# Mutating an antibody Fv against a bacterial DUF3630 family protein

The target, a bacterial DUF3630 family protein or one domain of it: MIRFSNPKKEKTASETESLELTEAGSWLSFPPFAEKYVKQIGAKIKRKIEAPYMHLWEIEYEGAVLNFVYDDFPNGISIEPKDKSGQDAVEKLYKLALSQSDPNGL

The starting antibody Fv: VH: EVQLVQSGAEVKKPGSSVKVSCKASGYTFTSHIMHWVRQAPGQGLEWIGEIRPNYGTTKYNQKFKDRATLTVDKSTSTAYMELSSLRSEDTAVYYCARRSGSPGYKVFEVWGQGTLVTVSS VL: DIQMTQSPSSVSASVGDRVTITCKASQSIYELLAWYQQKPGKSPKLLIYKGGGRQSGVPSRFSDSGSGTDFTLTISSLQPEDFATYFCQQLYRFPYTFGGGTKVEIK

The predicted pose of the binder on its target:
């Protein structure tokens, strides 16, 4: 079971909030981590995009399409809504991550 | 308030070098990638490269890799771009630009005021 | 390198007009495109990032569309402060490349 030590919400540039899961990610570790976490939360992978120092995976969680992102600066892993319609799904995922938080987590 | 303040305009001779400074304030300097971009008079924008201030690691547009050097001084929160072997076609306004701090947002969110570098005999 | 072809190079318009600017990538960049506004003598200002939407404080009259290779910036009702040059930028592959710009001028 994947757990995080300090999951938090941050405002995005587009008037939504993202879920910042950890800053302990890496380019090589993100794909296997993301496959496991998507299964853990009951989401589905829609597509995978690779850009310089970034993985951008589209996932579907409870009918909402969200961005599951690794960004190498600051090695952050986050889940972001595409627009305001995804905000409720991100809020649910935040509460889930908090309920599963662990000081020894990622 | 986040600000990027660049050094003043310079006039240089062909074959010389220029070093432009970009002093950052209002944020944690080592937490954001710094980019350098230039704009020749009446023309579009051209990406020179980026530097990760926390490690000093760089990535260059291959067009500039033999002449451009990006560095930082963490103690003064200042980024530097040096361009050597100057030619007249290097006449341009040079910008520093800070990446957004948000994961997944690679955009150039904050820009310096620009530094005009004129290369003429 | 991914070439970004922007059109038109200029457009003359009046306050209240609808203005459409296009940007075409030489290969798919998915949704990884940004739009910037630049006024004379000023540095560029970020308007829209396709993956993150419209920047905070950017008026709702600015919108974008497209993915893959074809992208459009639309100003639905041009205001006096919108007369500027607009650039697209791809953020999918190094080197990060910009379109040639579109100057929006008073008719």

The site lay across several target strands and their loops. It offered nonpolar surface at target Ile49, Pro52, Tyr53, Met54 and Phe73, charges at Arg47, Asp71, Asp72 and Lys82, and hydrogen-bond partners at Ala13 and Ser14. Antibody residues are marked heavy or light and numbered sequentially along each chain. All structures were modelled, and every outcome came from comparing predicted interfaces rather than from measurement.

1. Light Leu32→Tyr was predicted to bind worse than the parent sequence, meaning the best design so far. This CDR-L1 leucine had rested against target Met54. The mutant could not be placed reliably, so its contacts offered no explanation, and leucine stayed.

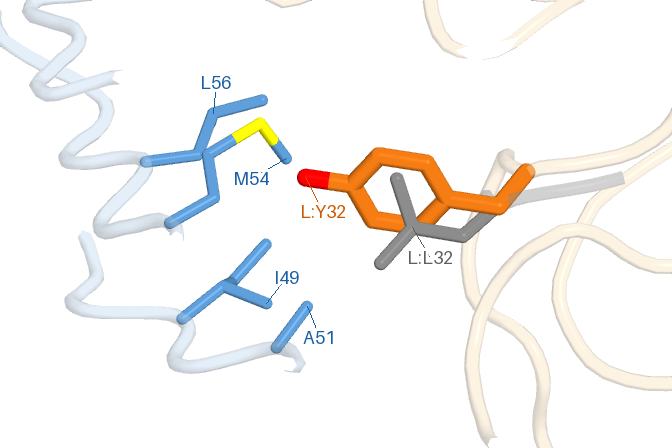
Light Leu32→Tyr, with the old side chain gray, the new one orange, and target Ile49, Ala51, Met54 and Leu56 blue. In every panel, a dashed line is a polar contact in that particular model; the text counts only contacts that most of the models share.

2. Heavy His32→Leu + heavy Tyr105→Gln + light Gln55→Leu + light Tyr92→Asp gave a predicted loss and was dropped. Heavy Tyr105 had lain against target Thr12 and Ala13, and light Tyr92 against target Ile49; the other two made only glancing contact. Losing two rings may have cost packing, but the new binding geometry was uncertain and no mutation was isolated.

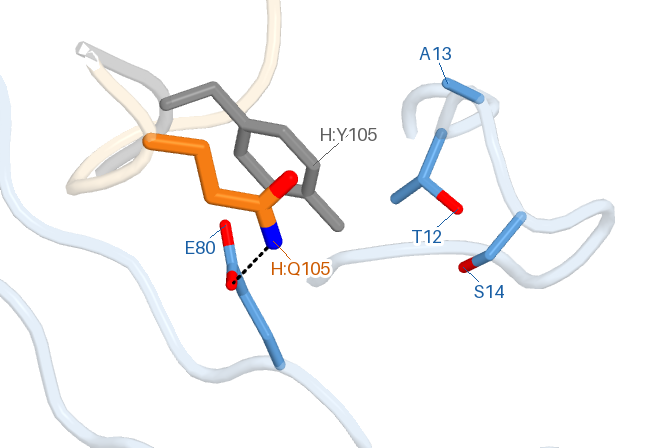
Heavy Tyr105→Gln with target Thr12, Ala13, Ser14 and Glu80.

3. Heavy Lys106→Ile produced a large predicted gain. The CDR-H3 lysine had formed a salt bridge with target Asp71, hydrogen-bonded to the Pro52 backbone and pressed against Met54. Isoleucine kept only the Met54 contact, while light Ser56 gained packing against target Glu15. Burying a charge means stripping away water, and here that cost may have outweighed lysine's polar bonds. This design became the parent sequence.

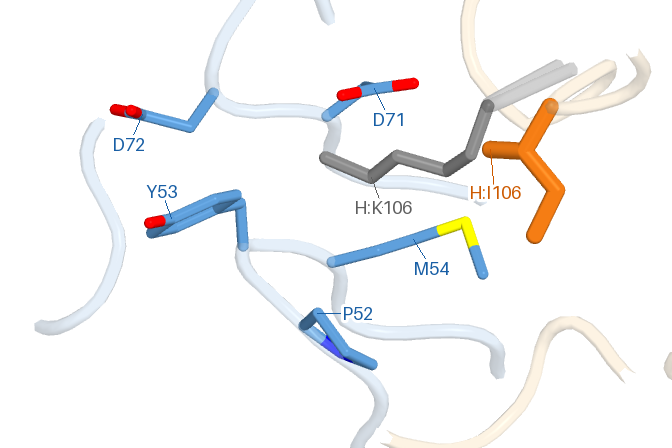
Heavy Lys106→Ile with target Pro52, Tyr53, Met54 and Asp71.

4. With heavy Pro103→Lys, predicted affinity decreased. Proline had only skimmed the target, whereas lysine reached target Glu10 and formed a salt bridge with Glu20. However, the heavy Gly104 backbone lost its hydrogen bond to target Asp71, and heavy Ile106 lost its packing against target Met54. The rigid proline, which was retained, may have shaped CDR-H3 for its neighbours.

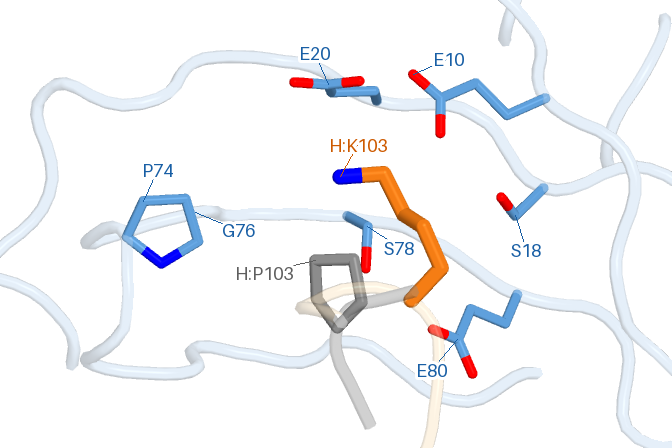
Heavy Pro103→Lys with target Glu10, Glu20, Ser78 and Glu80.

5. Heavy Ser31→Phe + heavy Gly101→Glu + light Gly53→Asp + light Tyr92→His was predicted to bind far worse and was discarded. All four positions had touched the target only lightly in the parent sequence. Replacing two glycines could have strained the loops, but without a dependable model of the complex the cause remained unknown.

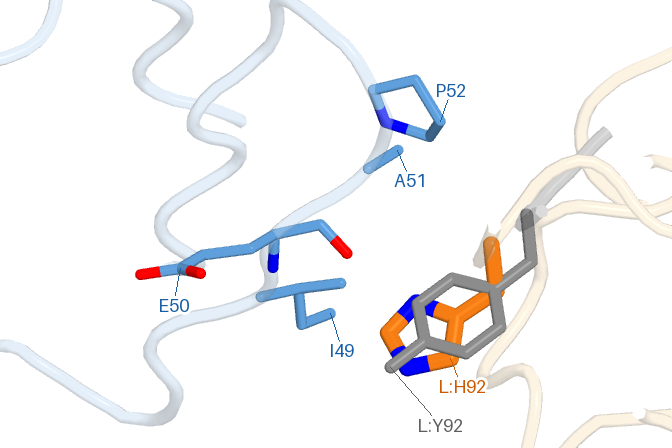
Light Tyr92→His with target Ile49, Glu50, Ala51 and Pro52.

6. Light Gly52→Gln left predicted affinity about the same. Both residues hydrogen-bonded to target Ser14 through their backbone, an interaction that needs no particular side chain. The parent sequence kept glycine.

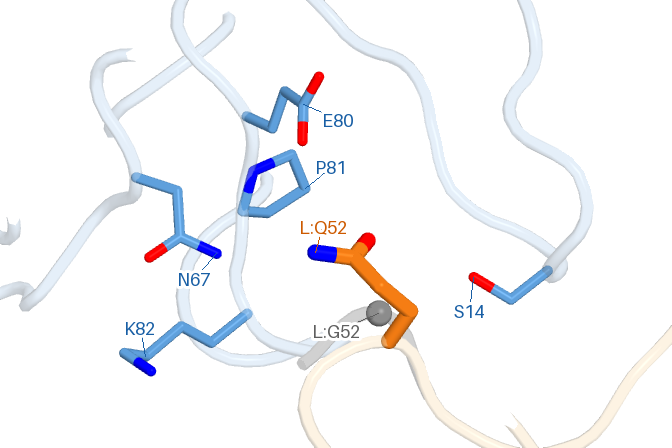
Light Gly52→Gln with target Ser14, Asn67, Glu80 and Lys82.

7. Heavy Arg52→Lys + heavy Asn54→Asp + heavy Val107→Tyr + light Tyr96→Phe was predicted to bind far better. In CDR-H2, heavy Lys52 kept the salt bridge to target Asp72 and contact with Phe73 but gave up Tyr53, while heavy Asp54 lay against target Phe73 as asparagine had. Heavy Tyr107 grazed target Ala13, where valine had made no consistent contact. Light Phe96 settled against target Pro52 and Tyr53, whereas tyrosine had only brushed Pro52. Heavy Ile33 and Glu50 also gained packing against target Tyr53, and heavy Pro53 against target Phe73. A closer fit around these two rings plausibly explained the gain, though no single mutation could be credited. All four entered the parent sequence.

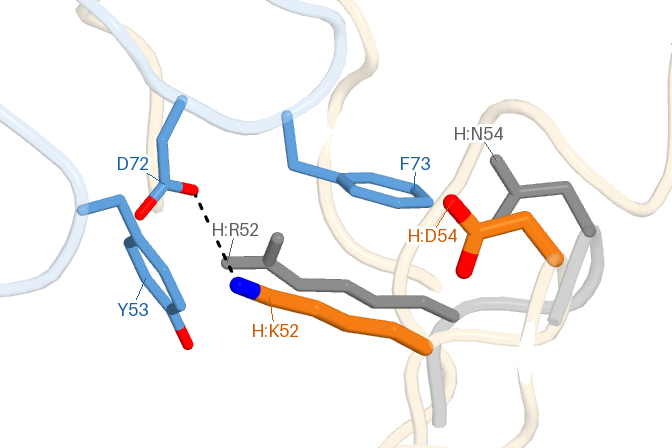
Heavy Arg52→Lys + heavy Asn54→Asp with target Tyr53, Asp72 and Phe73.

8. Light Arg93→Ser made little difference to predicted binding and was not adopted. The CDR-L3 arginine had hydrogen-bonded to the backbone of target Glu50, while serine merely brushed target Pro52. That bond apparently contributed little, perhaps because water could replace it.

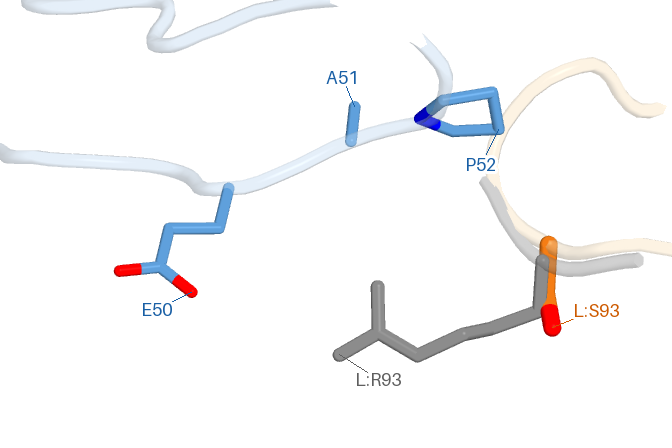
Light Arg93→Ser with target Glu50, Ala51 and Pro52.

9. After light Tyr49→Ile, predicted affinity was essentially unchanged. This framework tyrosine had scarcely reached target Met54, and isoleucine made no lasting contact, so there was probably little to lose. Tyrosine remained.

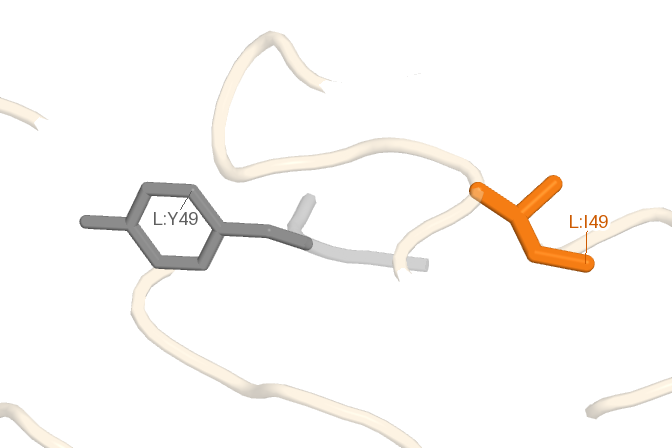
Light Tyr49→Ile, with the old antibody overlaid on the new pose and no target residue near enough to draw.

10. Heavy Arg99→Leu brought a predicted loss. Leucine preserved the packing against target Tyr53 but could make neither arginine's salt bridge to Asp71 nor its hydrogen bond to the Phe73 backbone. Backbone bonds from heavy Gly104 to target Asp71 and from light Gly52 to target Ser14 also disappeared, as did heavy Tyr105's packing against target Thr12. Arginine seemed to anchor the wider interface, and it was kept.

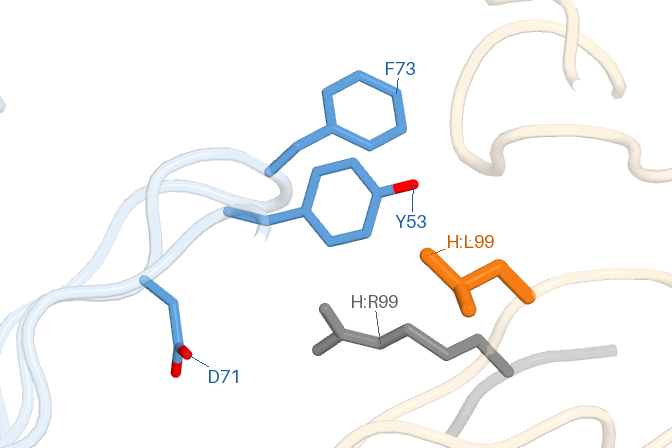
Heavy Arg99→Leu with target Tyr53, Asp71 and Phe73.

11. With heavy Lys52→Arg + heavy Ile106→Leu + light Leu32→Phe + light Arg54→Gln, predicted affinity decreased. Both heavy positions kept their contacts, and light position 54 stayed peripheral. Light Phe32 lay against target Ile49, Ala51 and Leu56, where leucine's contacts had been faint, and heavy Tyr107 closed on target Ala13. Light Glu31, however, lost its salt bridge to target Arg47. That loss may have outweighed the added packing, but the mutations could not be judged separately. None was carried forward.

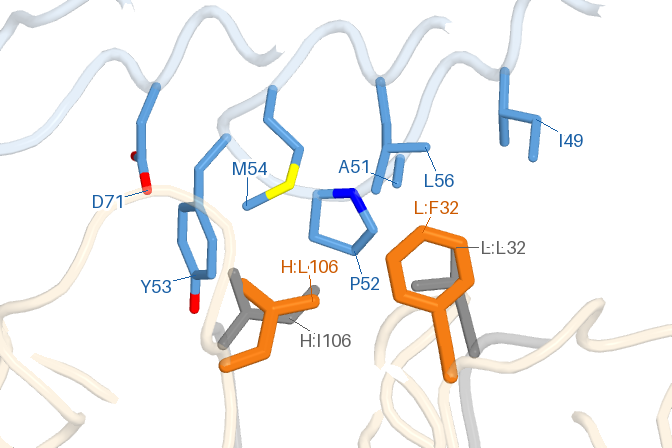
Heavy Ile106→Leu + light Leu32→Phe with target Ile49, Ala51, Tyr53, Met54 and Leu56.

12. Heavy Thr30→Trp was predicted to bind about as well as the parent sequence, which was retained. Both CDR-H1 residues only grazed target Phe73, so the much larger side chain added no substantial packing.

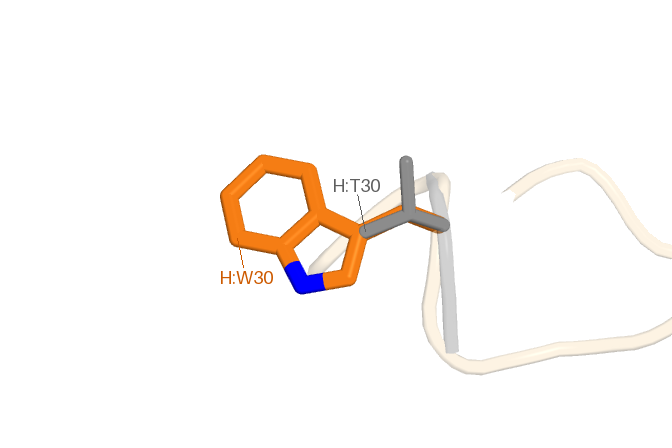
Heavy Thr30→Trp, with no target residue close enough to be shown.

13. Heavy Glu50→Tyr led to a predicted loss and was set aside. Glutamate had both hydrogen-bonded to and rested against target Tyr53, whereas tyrosine found no stable partner. Heavy Ile33 lost its packing against target Tyr53, and target Phe73 lost its packing with heavy Pro53 and its bond to heavy Arg99. New contacts from heavy Pro103 to target Gly76 and Ser78, and from light Leu32 to target Met54, did not compensate. The bulkier residue probably disturbed the fit around the two target rings.

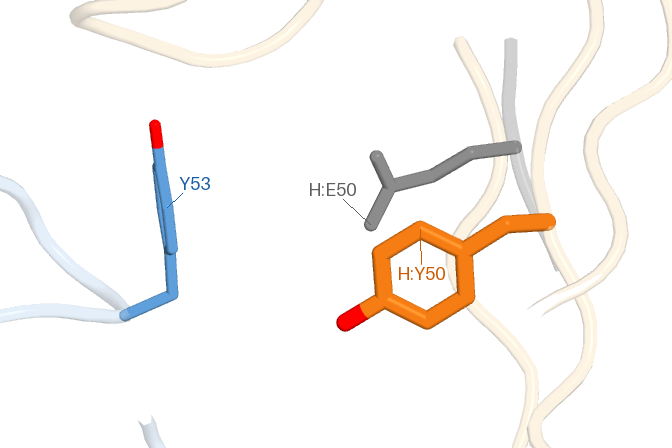
Heavy Glu50→Tyr with target Tyr53.

14. Heavy Ser31→Ala + heavy Ile33→Leu + heavy Arg99→Asn + heavy Ser102→Gln gave a large predicted loss and was rejected. Heavy positions 31 and 102 remained marginal, and heavy Leu33 still met target Tyr53 and Phe73, but heavy Asn99 traded arginine's interactions for a faint touch on target Phe73. The antibody shifted, losing heavy Lys52's salt bridge to target Asp72 and the packing of heavy Pro53 and Asp54 against target Phe73, while making new contacts with target Arg47, Asn67 and Asp71. Given design 10, removing arginine likely contributed, though the other mutations may have too.

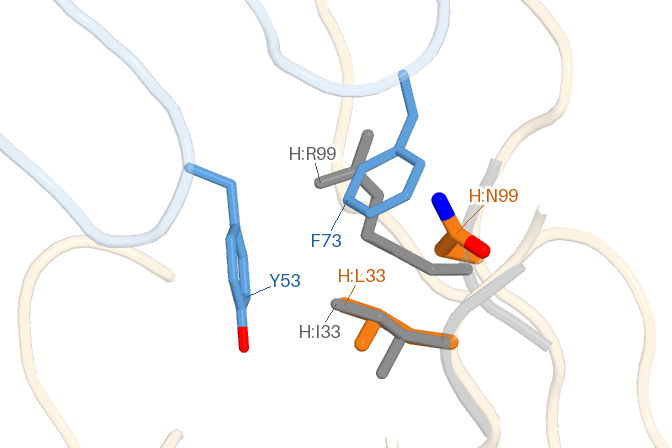
Heavy Ile33→Leu + heavy Arg99→Asn with target Tyr53 and Phe73, the old antibody overlaid on the new pose.

15. Heavy Pro53→Met + heavy Ile106→Val + light Gly52→Val + light Ser56→Asn was predicted to bind worse. Heavy Met53 lost proline's contact with target Phe73, while both valines preserved their predecessors' interactions. Light Asn56 kept the backbone bond to target Ala13 and added hydrogen bonds and packing at Ala13 and Glu15, and light Leu32 gained packing against target Met54. Losing the proline may have mattered more than these additions, although it was never replaced alone. The parent sequence stood.

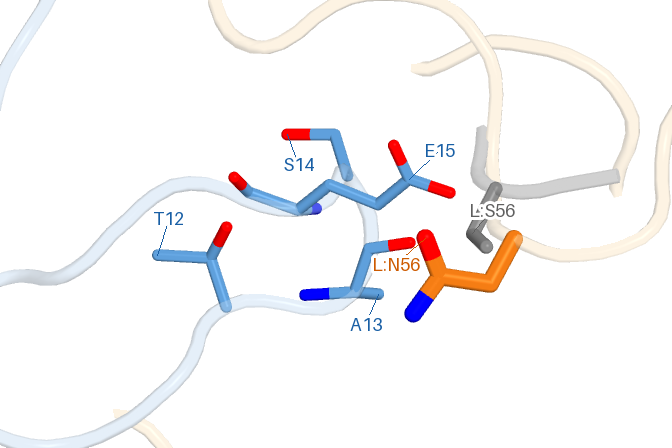
Light Ser56→Asn with target Thr12, Ala13, Ser14 and Glu15.

Design 7 was the best overall and was predicted to bind far better than the start, with a confidently modelled interface. It carried heavy Arg52→Lys + heavy Asn54→Asp + heavy Lys106→Ile + heavy Val107→Tyr + light Tyr96→Phe.

Its sequence: VH: EVQLVQSGAEVKKPGSSVKVSCKASGYTFTSHIMHWVRQAPGQGLEWIGEIKPDYGTTKYNQKFKDRATLTVDKSTSTAYMELSSLRSEDTAVYYCARRSGSPGYIYFEVWGQGTLVTVSS VL: DIQMTQSPSSVSASVGDRVTITCKASQSIYELLAWYQQKPGKSPKLLIYKGGGRQSGVPSRFSDSGSGTDFTLTISSLQPEDFATYFCQQLYRFPFTFGGGTKVEIK

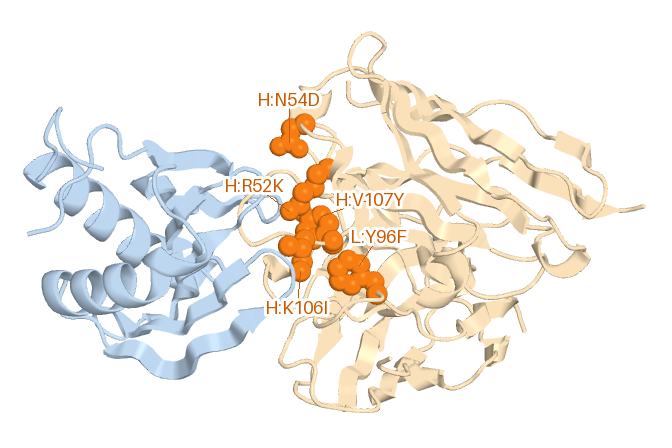
The whole final complex, with the target pale blue, the antibody pale orange and side chains that differ from the start as orange spheres.

The predictions favored a binder that fitted closely around target Pro52, Tyr53, Met54 and Phe73, using nonpolar side chains at heavy Ile33, Pro53 and Ile106 and light Phe94 and Phe96. Isoleucine in place of lysine at heavy 106 was the only predicted gain traced to one mutation. Charged residues were favored at heavy Arg99, facing target Asp71, and heavy Glu50, facing target Tyr53. The best model also kept salt bridges from heavy Lys52 to target Asp72 and from light Glu31 to target Arg47 and Lys82. The predictions disfavored uncharged replacements for heavy Arg99, tyrosine at heavy 50 or light 32, and lysine in place of heavy Pro103. More broadly, they argued against adding contacts at the edge of the site at the expense of those at its centre.